Side-chain chemistry at a nanobody interface with ACP phosphodiesterase

A binder at this site must cover aromatic and aliphatic side chains that are interspersed with charged ones. It has to shelter the nonpolar surface without stranding a charge or crowding the largely helical structure beneath. The target is ACP phosphodiesterase from Halioglobus, possibly a single domain of it, and the binder is a 122-residue nanobody. All structures and outcomes here are model predictions, and experiments might show otherwise.

Target sequence: MNHLAHFHLAWPDRALVVGGLEGDYLKGPLPDDIDAGLRRGVRLHRLVDAYTDHHPTIAALRAKFPPELRRFAGILTDLAFDHYLTRHWETYSDLRLEDFTQMTYLSLQEHRSLLSPPARRMAQRMQDYDILSAYGDWHAVPASASRVGEKLRRGNPLTATAPALEKLRPELESAFLDFYPKLLAYAGQQRSDLAADN

Starting nanobody: QVQLVESGGGSVQPGESLRLSCQASGRIFSRMAMAWYRQAPGKQRELVARITGRRGTGYGDSAWGRFTISRDNTRNTVYLQMTSLNVEDTAVYYCNGIEIFIGPFPERDEYWGRGTQVTVSS

Predicted structure:
Amino acid sequence: MNHLAHFHLAWPDRALVVGGLEGDYLKGPLPDDIDAGLRRGVRLHRLVDAYTDHHPTIAALRAKFPPELRRFAGILTDLAFDHYLTRHWETYSDLRLEDFTQMTYLSLQEHRSLLSPPARRMAQRMQDYDILSAYGDWHAVPASASRVGEKLRRGNPLTATAPALEKLRPELESAFLDFYPKLLAYAGQQRSDLAADN
Amino acid sequence: QVQLVESGGGSVQPGESLRLSCQASGRIFSRMAMAWYRQAPGKQRELVARITGRRGTGYGDSAWGRFTISRDNTRNTVYLQMTSLNVEDTAVYYCNGIEIFIGPFPERDEYWGRGTQVTVSS
């Protein structure tokens, strides 16, 4: 899953929201002196990604990608699923998307001292440019996939994903609608387990 | 590639108004955060105003209350309405655009216009 989903799954716990961002930056064993709330948030982020990466619905969706894109299906699915979260937002939240994004930015700024330097820069960019709202534009998905391709190596297939992603839109949306309720239930259980461990 | 072309600069007297325009080439304008910067001779480039795709705005200290940024996504144009101009507003004004990418990337595609001169003098 990508940023919007991680924040949504962590909501309303502000420490879990902060860890929802930091989990992209803090790798490896967690420091013993890490803030307890941030520790829980990073652990939730990692558990969400592991559940998503190994889920049968994701495996079935990967098989529907053209052969040349299958090794990138995880990245492409993560971007597309955050898009479909915006499209189906009212099913999964009582908050308007605009209110959720602003409260998320506020939470990240209020807790900026817990964020690593690169996470602080991303939090500032999110607020300055309203990045979470960009997930609402389908065309951001293939455009952002092209940026991934530019970072990997020359001639990779991610620079020309728009036609394949357009053809897969119904399958991506159907897989999201099947998967996200299961992810919500899983994340809810993991939040309870993480709270008991402390 | 996106190209940004500023227009509307010129010479005015203190207290007058001026409207700057910046037109973007290409189809990605609606996914861009847009801004105006300025640079006076011998000074660092500074933010004047910014506007997001959902039209959220922010202003630099020197512009607050006097300048208004707006955008027309159907014309791929961003505007800066400047009022109550004074001699300290004399600068080259630059259009800036940032293509917003989703995902975990720290980098962005940033585009700059060539600038338009605004001169405020008696």
């Amino acid at each position: 899953m990508n940023h919007l989903a991680h924040f949504h799954l962590a909501w309303p716990d502000r420490a879990l929201v902060v860890g929802g961002l930091e989990g992209d930056y803090l790798k490896g064993p967690l420091p013993d002196d890490i803030d307890a709330g941030l520790r829980r948030g990073v652990r939730l982020h990692r558990l969400v990604d592991a559940y998503t990466d190994h889920h049968p619905t994701i495996a079935a969706l990967r098989a529907k990608f053209p052969p040349e894109l299958r090794r990138f299906a995880g990245i492409l699915t993560d971007l597309a699923f955050d898009h479909y979260l915006t499209r189906h937002w009212e099913t999964y939240s009582d908050l308007r998307l605009e209110d959720f994004t602003q409260m998320t930015y506020l939470s990240l700024q209020e807790h900026r001292s817990l964020l690593s330097p690169p996470a602080r820069r991303m939090a500032q960019r999110m607020q300055d440019y309203d990045i979470l709202s960009a997930y609402g534009d389908w065309h951001a998905v293939p455009a952002s996939a092209s940026r991934v391709g530019e970072k990997l190596r020359r001639g990779n297939p991610l620079t020309a994903t728009a036609p394949a992603l357009e053809k897969l839109r119904p399958e991506l949306e159907s897989a999201f609608l099947d998967f996200y309720p299961k992810l919500l239930a899983y994340a809810g259980q993991q939040r309870s387990d993480l709270a008991a461990d402390n | 590639q996106v190209q940004l072309v500023e227009s509307g600069g010129g010479s005015v007297q203190p207290g007058e108004s001026l409207r700057l325009s910046c037109q973007a080439s290409g189809r990605i304008f609606s996914r861009m955060a847009m801004a105006w910067y300025r640079q006076a001779p011998g000074k660092q480039r500074e933010l004047v105003a910014r506007i997001t795709g959902r039209r959220g705005t922010g202003y630099g200290d020197s512009a607050w209350g006097r300048f208004t940024i707006s955008r027309d996504n159907t014309r791929n144009t961003v505007y800066l309405q400047m009022t109550s101009l004074n001699v300290e507003d004399t600068a080259v004004y630059y259009c800036n655009g940032i293509e917003i990418f989703i995902g975990p990337f720290p980098e962005r595609d940033e585009y700059w216009g060539r600038g338009t001169q605004v001169t405020v003098s008696s």

Residues are numbered sequentially along each chain, without an antibody numbering scheme. Each variant is made from, and compared with, the best design so far, called the reference.

(1) P106A replaces a CDR3 proline that only grazes target Met122 and Arg125. The substitution is predicted to be harmless but no gain, and the reference stands. Ala106 makes a backbone hydrogen bond to Arg125, and the ring appears dispensable in this setting.

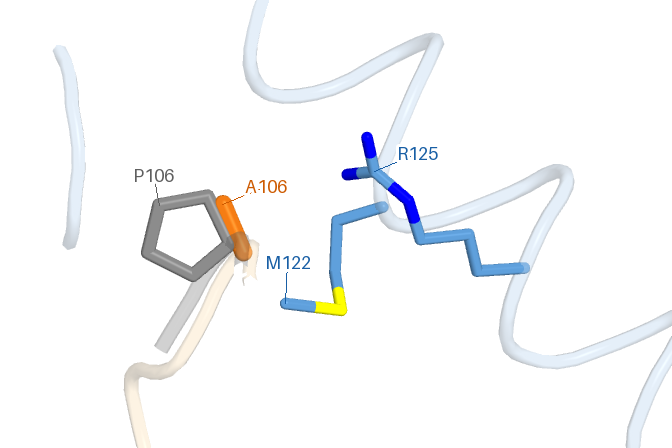
P106A beside target Met122 and Arg125, with the old side chain gray, the new one orange and target residues blue. Dashes in these pictures mark polar contacts in a single prediction; the discussion ignores those that don't recur across predictions.

(2) G103W puts an indole on a CDR3 glycine whose backbone hydrogen-bonds to target His3 and Tyr135. The variant ranks far worse and is discarded. The model finds no reliable pose, plausibly because a backbone lying this close to the target leaves little room for a large side chain.

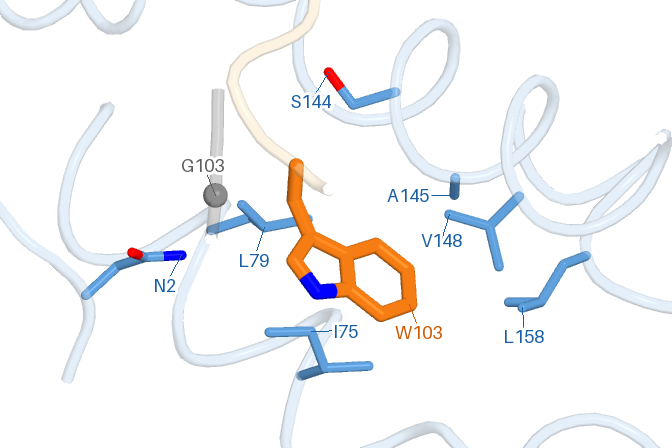
G103W among target residues including Leu79, Ser144 and Val148.

(3) F105G removes a CDR3 ring that rests on target Val148. By the model, this variant is much less likely to bind, and Phe105 stays. No dependable placement emerges; lost nonpolar contact and a more flexible loop may both contribute.

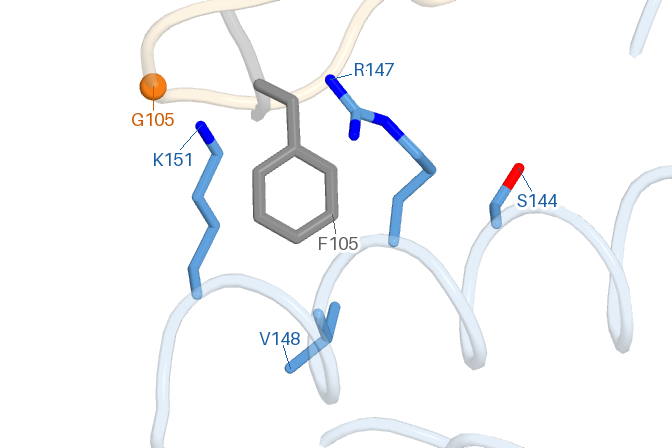
F105G laid onto the earlier design's pose, near target Arg147, Val148 and Lys151.

(4) A33L enlarges a CDR1 residue lying against target Tyr129. It comes out behind in the prediction and is dropped. Leu33 still meets Tyr129, but CDR3 shifts: despite some new contacts, binder Ile102 loses target Val141 and binder Gly103 loses its bond to Tyr135. Leucine may reach too far for this space.

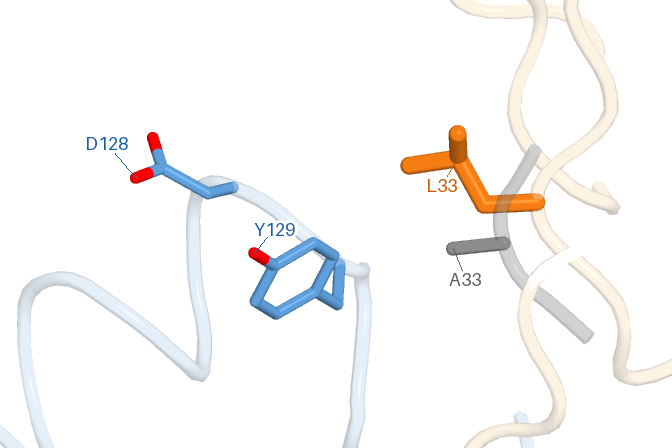
A33L next to target Asp128 and Tyr129.

(5) R108L exchanges a CDR3 arginine that sits close to the like charge of target Arg125. The substitution is expected to enhance affinity, and the variant becomes the reference. Leu108 lies against target Tyr129, while binder Pro104 gains a backbone hydrogen bond to target His3 and binder Phe105 reaches target Asp24. Trading repulsion for nonpolar contact is the likely benefit.

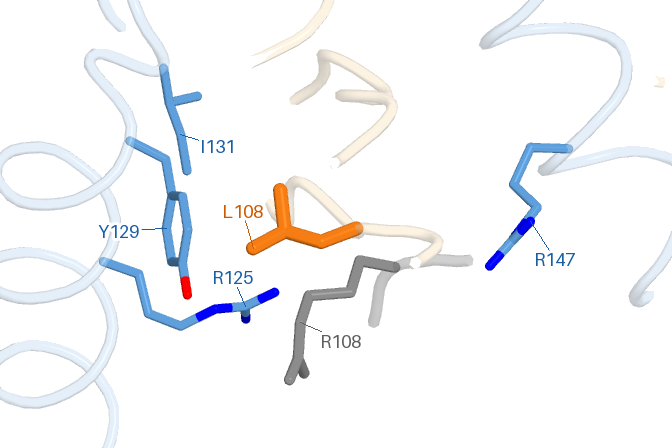
R108L with target Arg125, Tyr129, Ile131 and Arg147.

(6) I102P alters a CDR3 residue nestled among target Leu79, Ala134, Tyr135, Ala140 and Val141, with its backbone bonded to Ser144. The variant ranks about level and is not adopted. Proline gives up Leu79 and Val141 but retains the rest, suggesting that a compact nonpolar residue suffices.

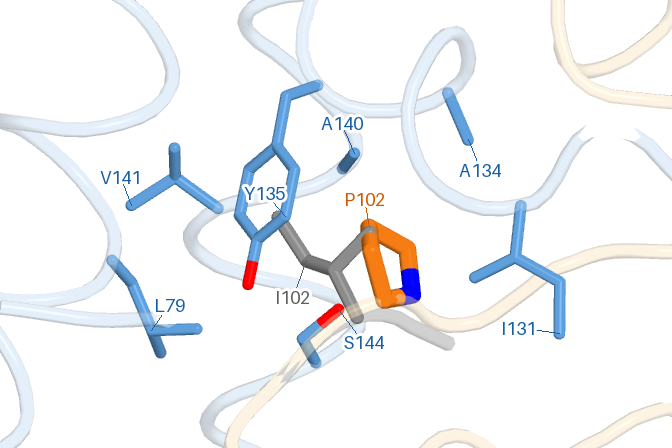
I102P amid target Leu79, Ala134, Tyr135, Ala140, Val141 and Ser144.

(7) T52V and G103K change a CDR2 threonine touching target Asp130 and the glycine bonded to target Tyr135. Together they are predicted to be harmful, so neither is kept. The binder takes a different pose, with Val52 on target Tyr129 and Lys103 forming salt bridges to target Asp24 and Asp49 and a hydrogen bond to His45. These bonds apparently fail to compensate for the original fit, although the two substitutions cannot be judged separately.

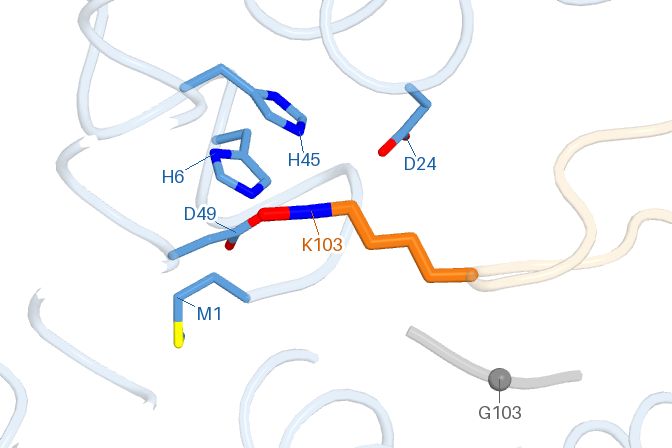
G103K near target Asp24, His45 and Asp49, with the old binder laid onto the new pose.

(8) A33V returns to the CDR1 alanine, which in the current reference only brushes target Tyr129. The variant ranks better and takes over as reference. Val33 now sits against the ring, as does binder Arg50. Given the earlier result with leucine, the space seems to suit a modest increase in size.

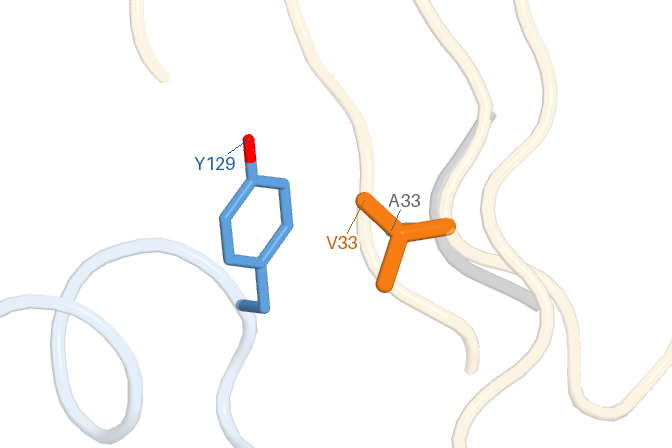
A33V beside target Tyr129.

(9) G53I adds a side chain at a CDR2 position with no persistent target contact. This is predicted to be helpful and is carried forward. Ile53 reaches target Ala134, probably extending the nonpolar interface onto surface that glycine left uncovered.

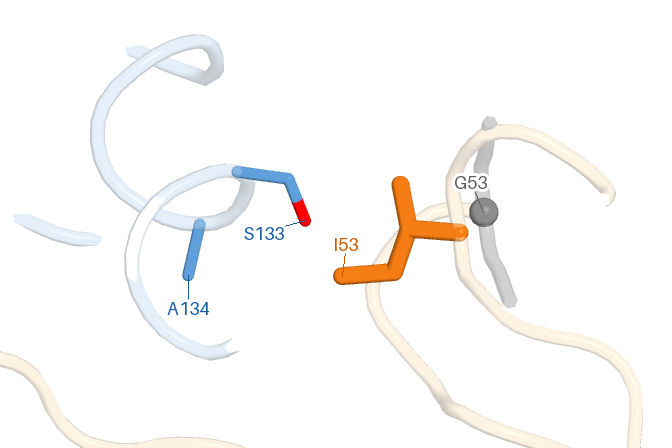
G53I with target Ser133 and Ala134.

(10) R50E reverses the charge of the CDR2 arginine lying on target Tyr129. The variant falls far behind in the prediction and is rejected. It has no trustworthy pose. Arg50 paired with target Asp128 in the starting design, so glutamate may meet repulsion as well as covering the tyrosine less well.

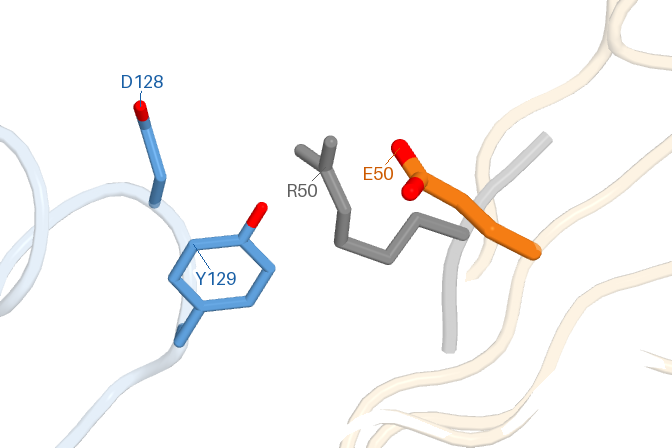
R50E near target Asp128 and Tyr129.

(11) R50N and I53V shorten two CDR2 residues, which touch target Tyr129 and Ala134 respectively. The pair is expected to reduce affinity sharply, leaving the reference unchanged. Asn50 makes no lasting contact, Val53 just grazes target Ser133, and binder Phe105 moves from target Asp24 and Tyr25 to Val148. The result is consistent with a need for arginine at position 50, but valine may share the blame.

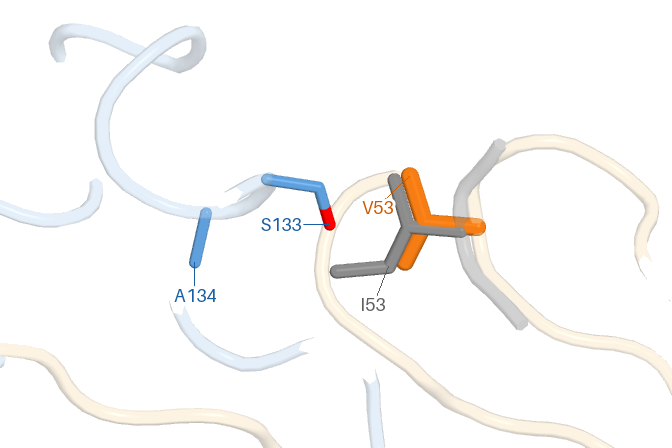
I53V beside target Ser133 and Ala134.

(12) I98V trims a CDR3 residue on target Tyr129, while I102P again replaces the isoleucine that reaches target Leu79 and Val141. The prediction is essentially unchanged, and the pair is set aside. Val98 keeps Tyr129, and Pro102 holds target Ala134, Tyr135, Ala140 and Ser144 as before. Both positions seem to tolerate a smaller nonpolar residue.

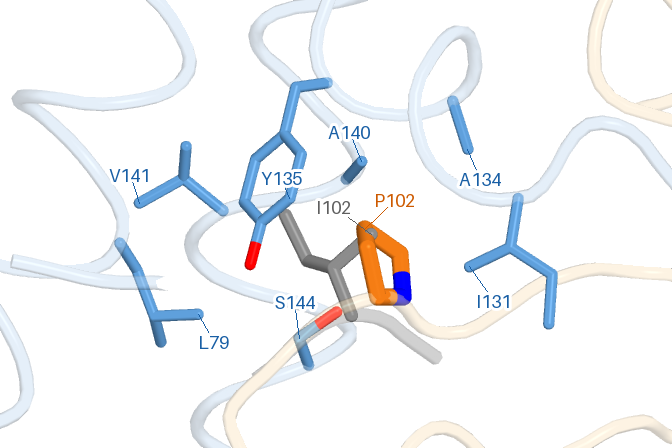
I102P with target Leu79, Ala134, Tyr135, Ala140, Val141 and Ser144.

(13) F101H changes a CDR3 ring that covers target Ala143, Ser144 and Arg147. It ranks about the same, so phenylalanine remains. His101 still lies on Ser144 and Arg147, suggesting that a flat ring serves here even when it is more polar.

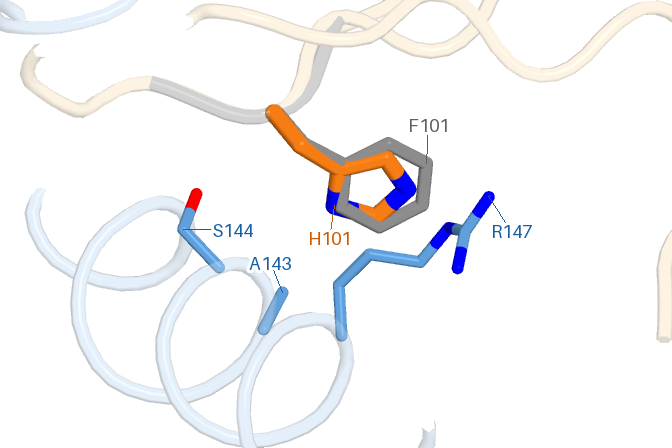
F101H against target Ala143, Ser144 and Arg147.

(14) F101G removes that same ring from target Ala143, Ser144 and Arg147. The model finds this variant less likely to bind, and it is not retained. Gly101 makes only glancing contacts, and binder Ile53, Pro104 and Phe105 each lose a partner. Read alongside histidine, this suggests that a ring both covers the helix and steadies the loop.

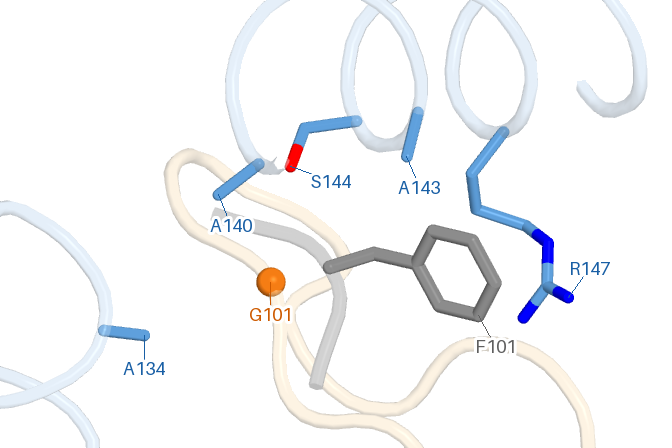
F101G near target Ala140, Ala143, Ser144 and Arg147.

(15) L108M and D109N alter adjacent CDR3 residues, the leucine touching target Arg125 and Tyr129 and the aspartate forming a salt bridge with target Arg147. The variant ranks worse and is discarded. Met108 keeps both partners, whereas Asn109 scarcely reaches Arg147. The lost ion pair is a plausible cause, though neither substitution is tested alone.

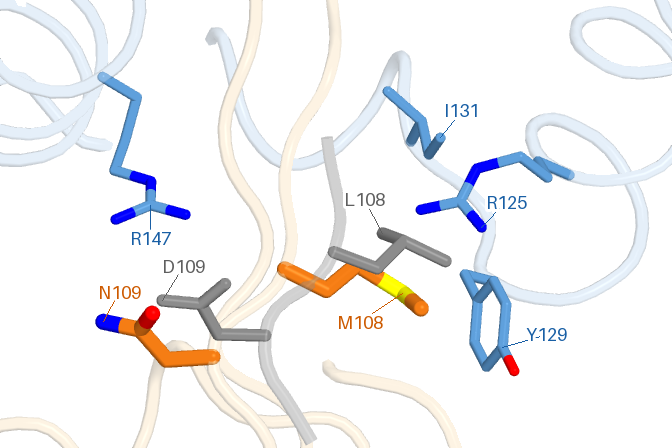
L108M and D109N with target Arg125, Tyr129, Ile131 and Arg147.

(16) I100R introduces a charge where CDR3 rests on target Ile131 and Ala134. It is predicted to be very harmful, and Ile100 stays. The model cannot place the binder with confidence, perhaps because a long, charged side chain fits poorly on this close nonpolar patch.

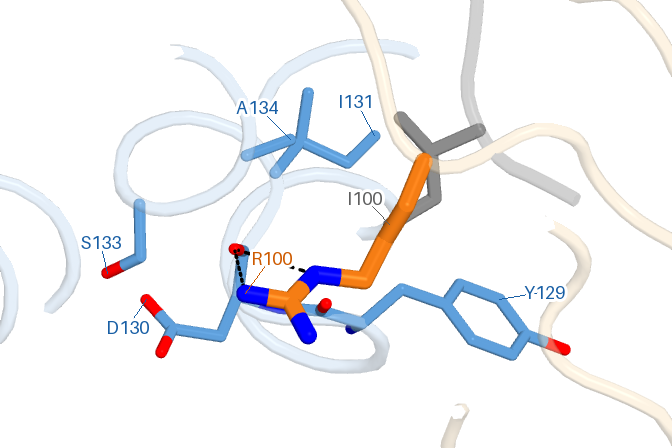
I100R among target Tyr129, Asp130, Ile131 and Ala134.

(17) I98V, at the contact with target Tyr129, is combined with E107Q, which neutralizes a CDR3 glutamate paired with target Arg147 and Lys151. The variant comes out ahead in the prediction and becomes the reference. Val98 stays on Tyr129, and Gln107 hydrogen-bonds to Arg147. The contacts do not explain the gain, since salt bridges are lost, and neither substitution can be credited alone.

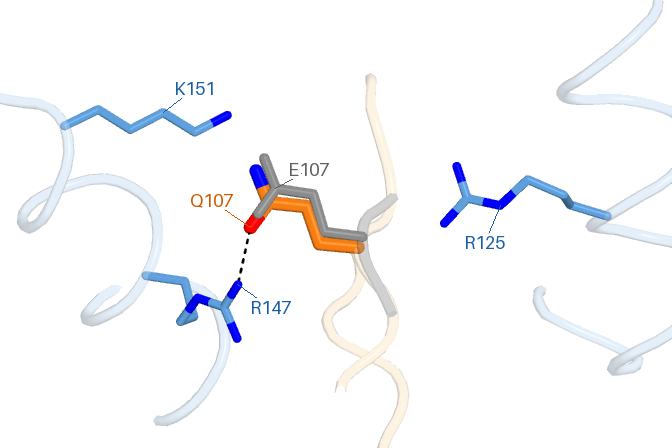
E107Q near target Arg125, Arg147 and Lys151.

(18) T52A shrinks the CDR2 residue touching target Tyr129 and Asp130, while I100Y enlarges the CDR3 residue on target Ile131 and Ala134. The variant ranks far worse, and the reference stands. No credible pose is found. Lost contact at position 52, crowding at position 100, or both could be responsible.

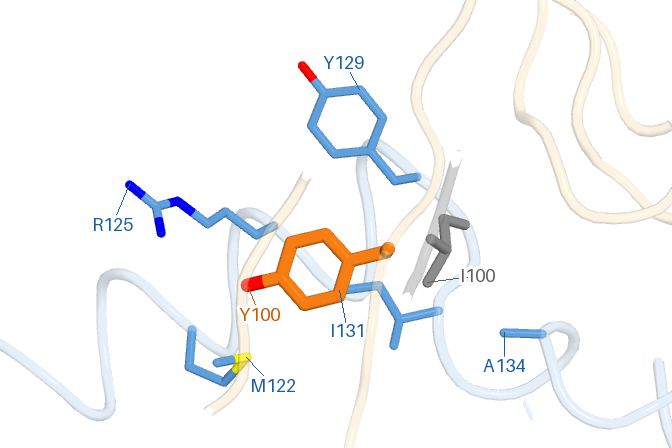
I100Y with target Met122, Arg125, Tyr129, Ile131 and Ala134.

The best design overall is variant 17, carrying A33V, G53I, I98V, E107Q and R108L. It ranks far better than the starting nanobody, and its interface is predicted with confidence.

Final nanobody: QVQLVESGGGSVQPGESLRLSCQASGRIFSRMVMAWYRQAPGKQRELVARITIRRGTGYGDSAWGRFTISRDNTRNTVYLQMTSLNVEDTAVYYCNGVEIFIGPFPQLDEYWGRGTQVTVSS

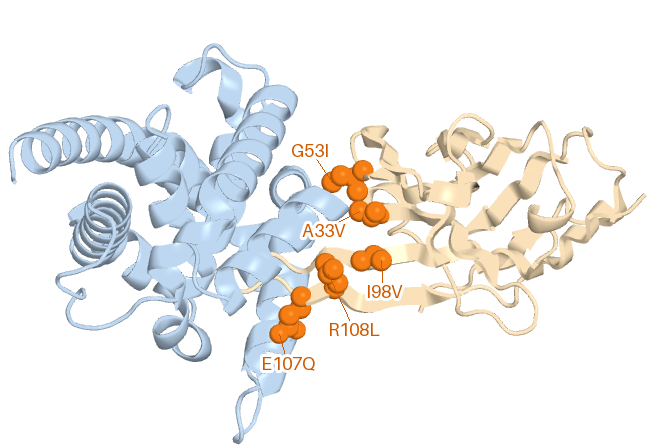
The final complex, with the target pale blue, the binder pale orange and side chains that differ from the start shown as orange spheres.

The predictions favor a binder that surrounds target Tyr129 with valine at position 33, arginine at 50, valine or isoleucine at 98 and leucine at 108. Threonine at 52 belongs to this cluster, and isoleucine at 53 extends it toward target Ser133 and Ala134.

CDR3 carries most of the remaining interface. Here the model favors isoleucine at 100 against target Ile131 and Ala134, a ring at 101 over target Ser144 and Arg147, isoleucine or proline at 102, glycine at 103 and phenylalanine at 105. Facing target Arg147, aspartate at 109 appears worth keeping, while position 107 can be a neutral hydrogen-bonding residue.

The predictions argue against a positive charge at 108 beside target Arg125, an acid at 50, arginine at 100, bulk at 103, a side chain as long as leucine at 33, and glycine in place of the rings at 101 and 105.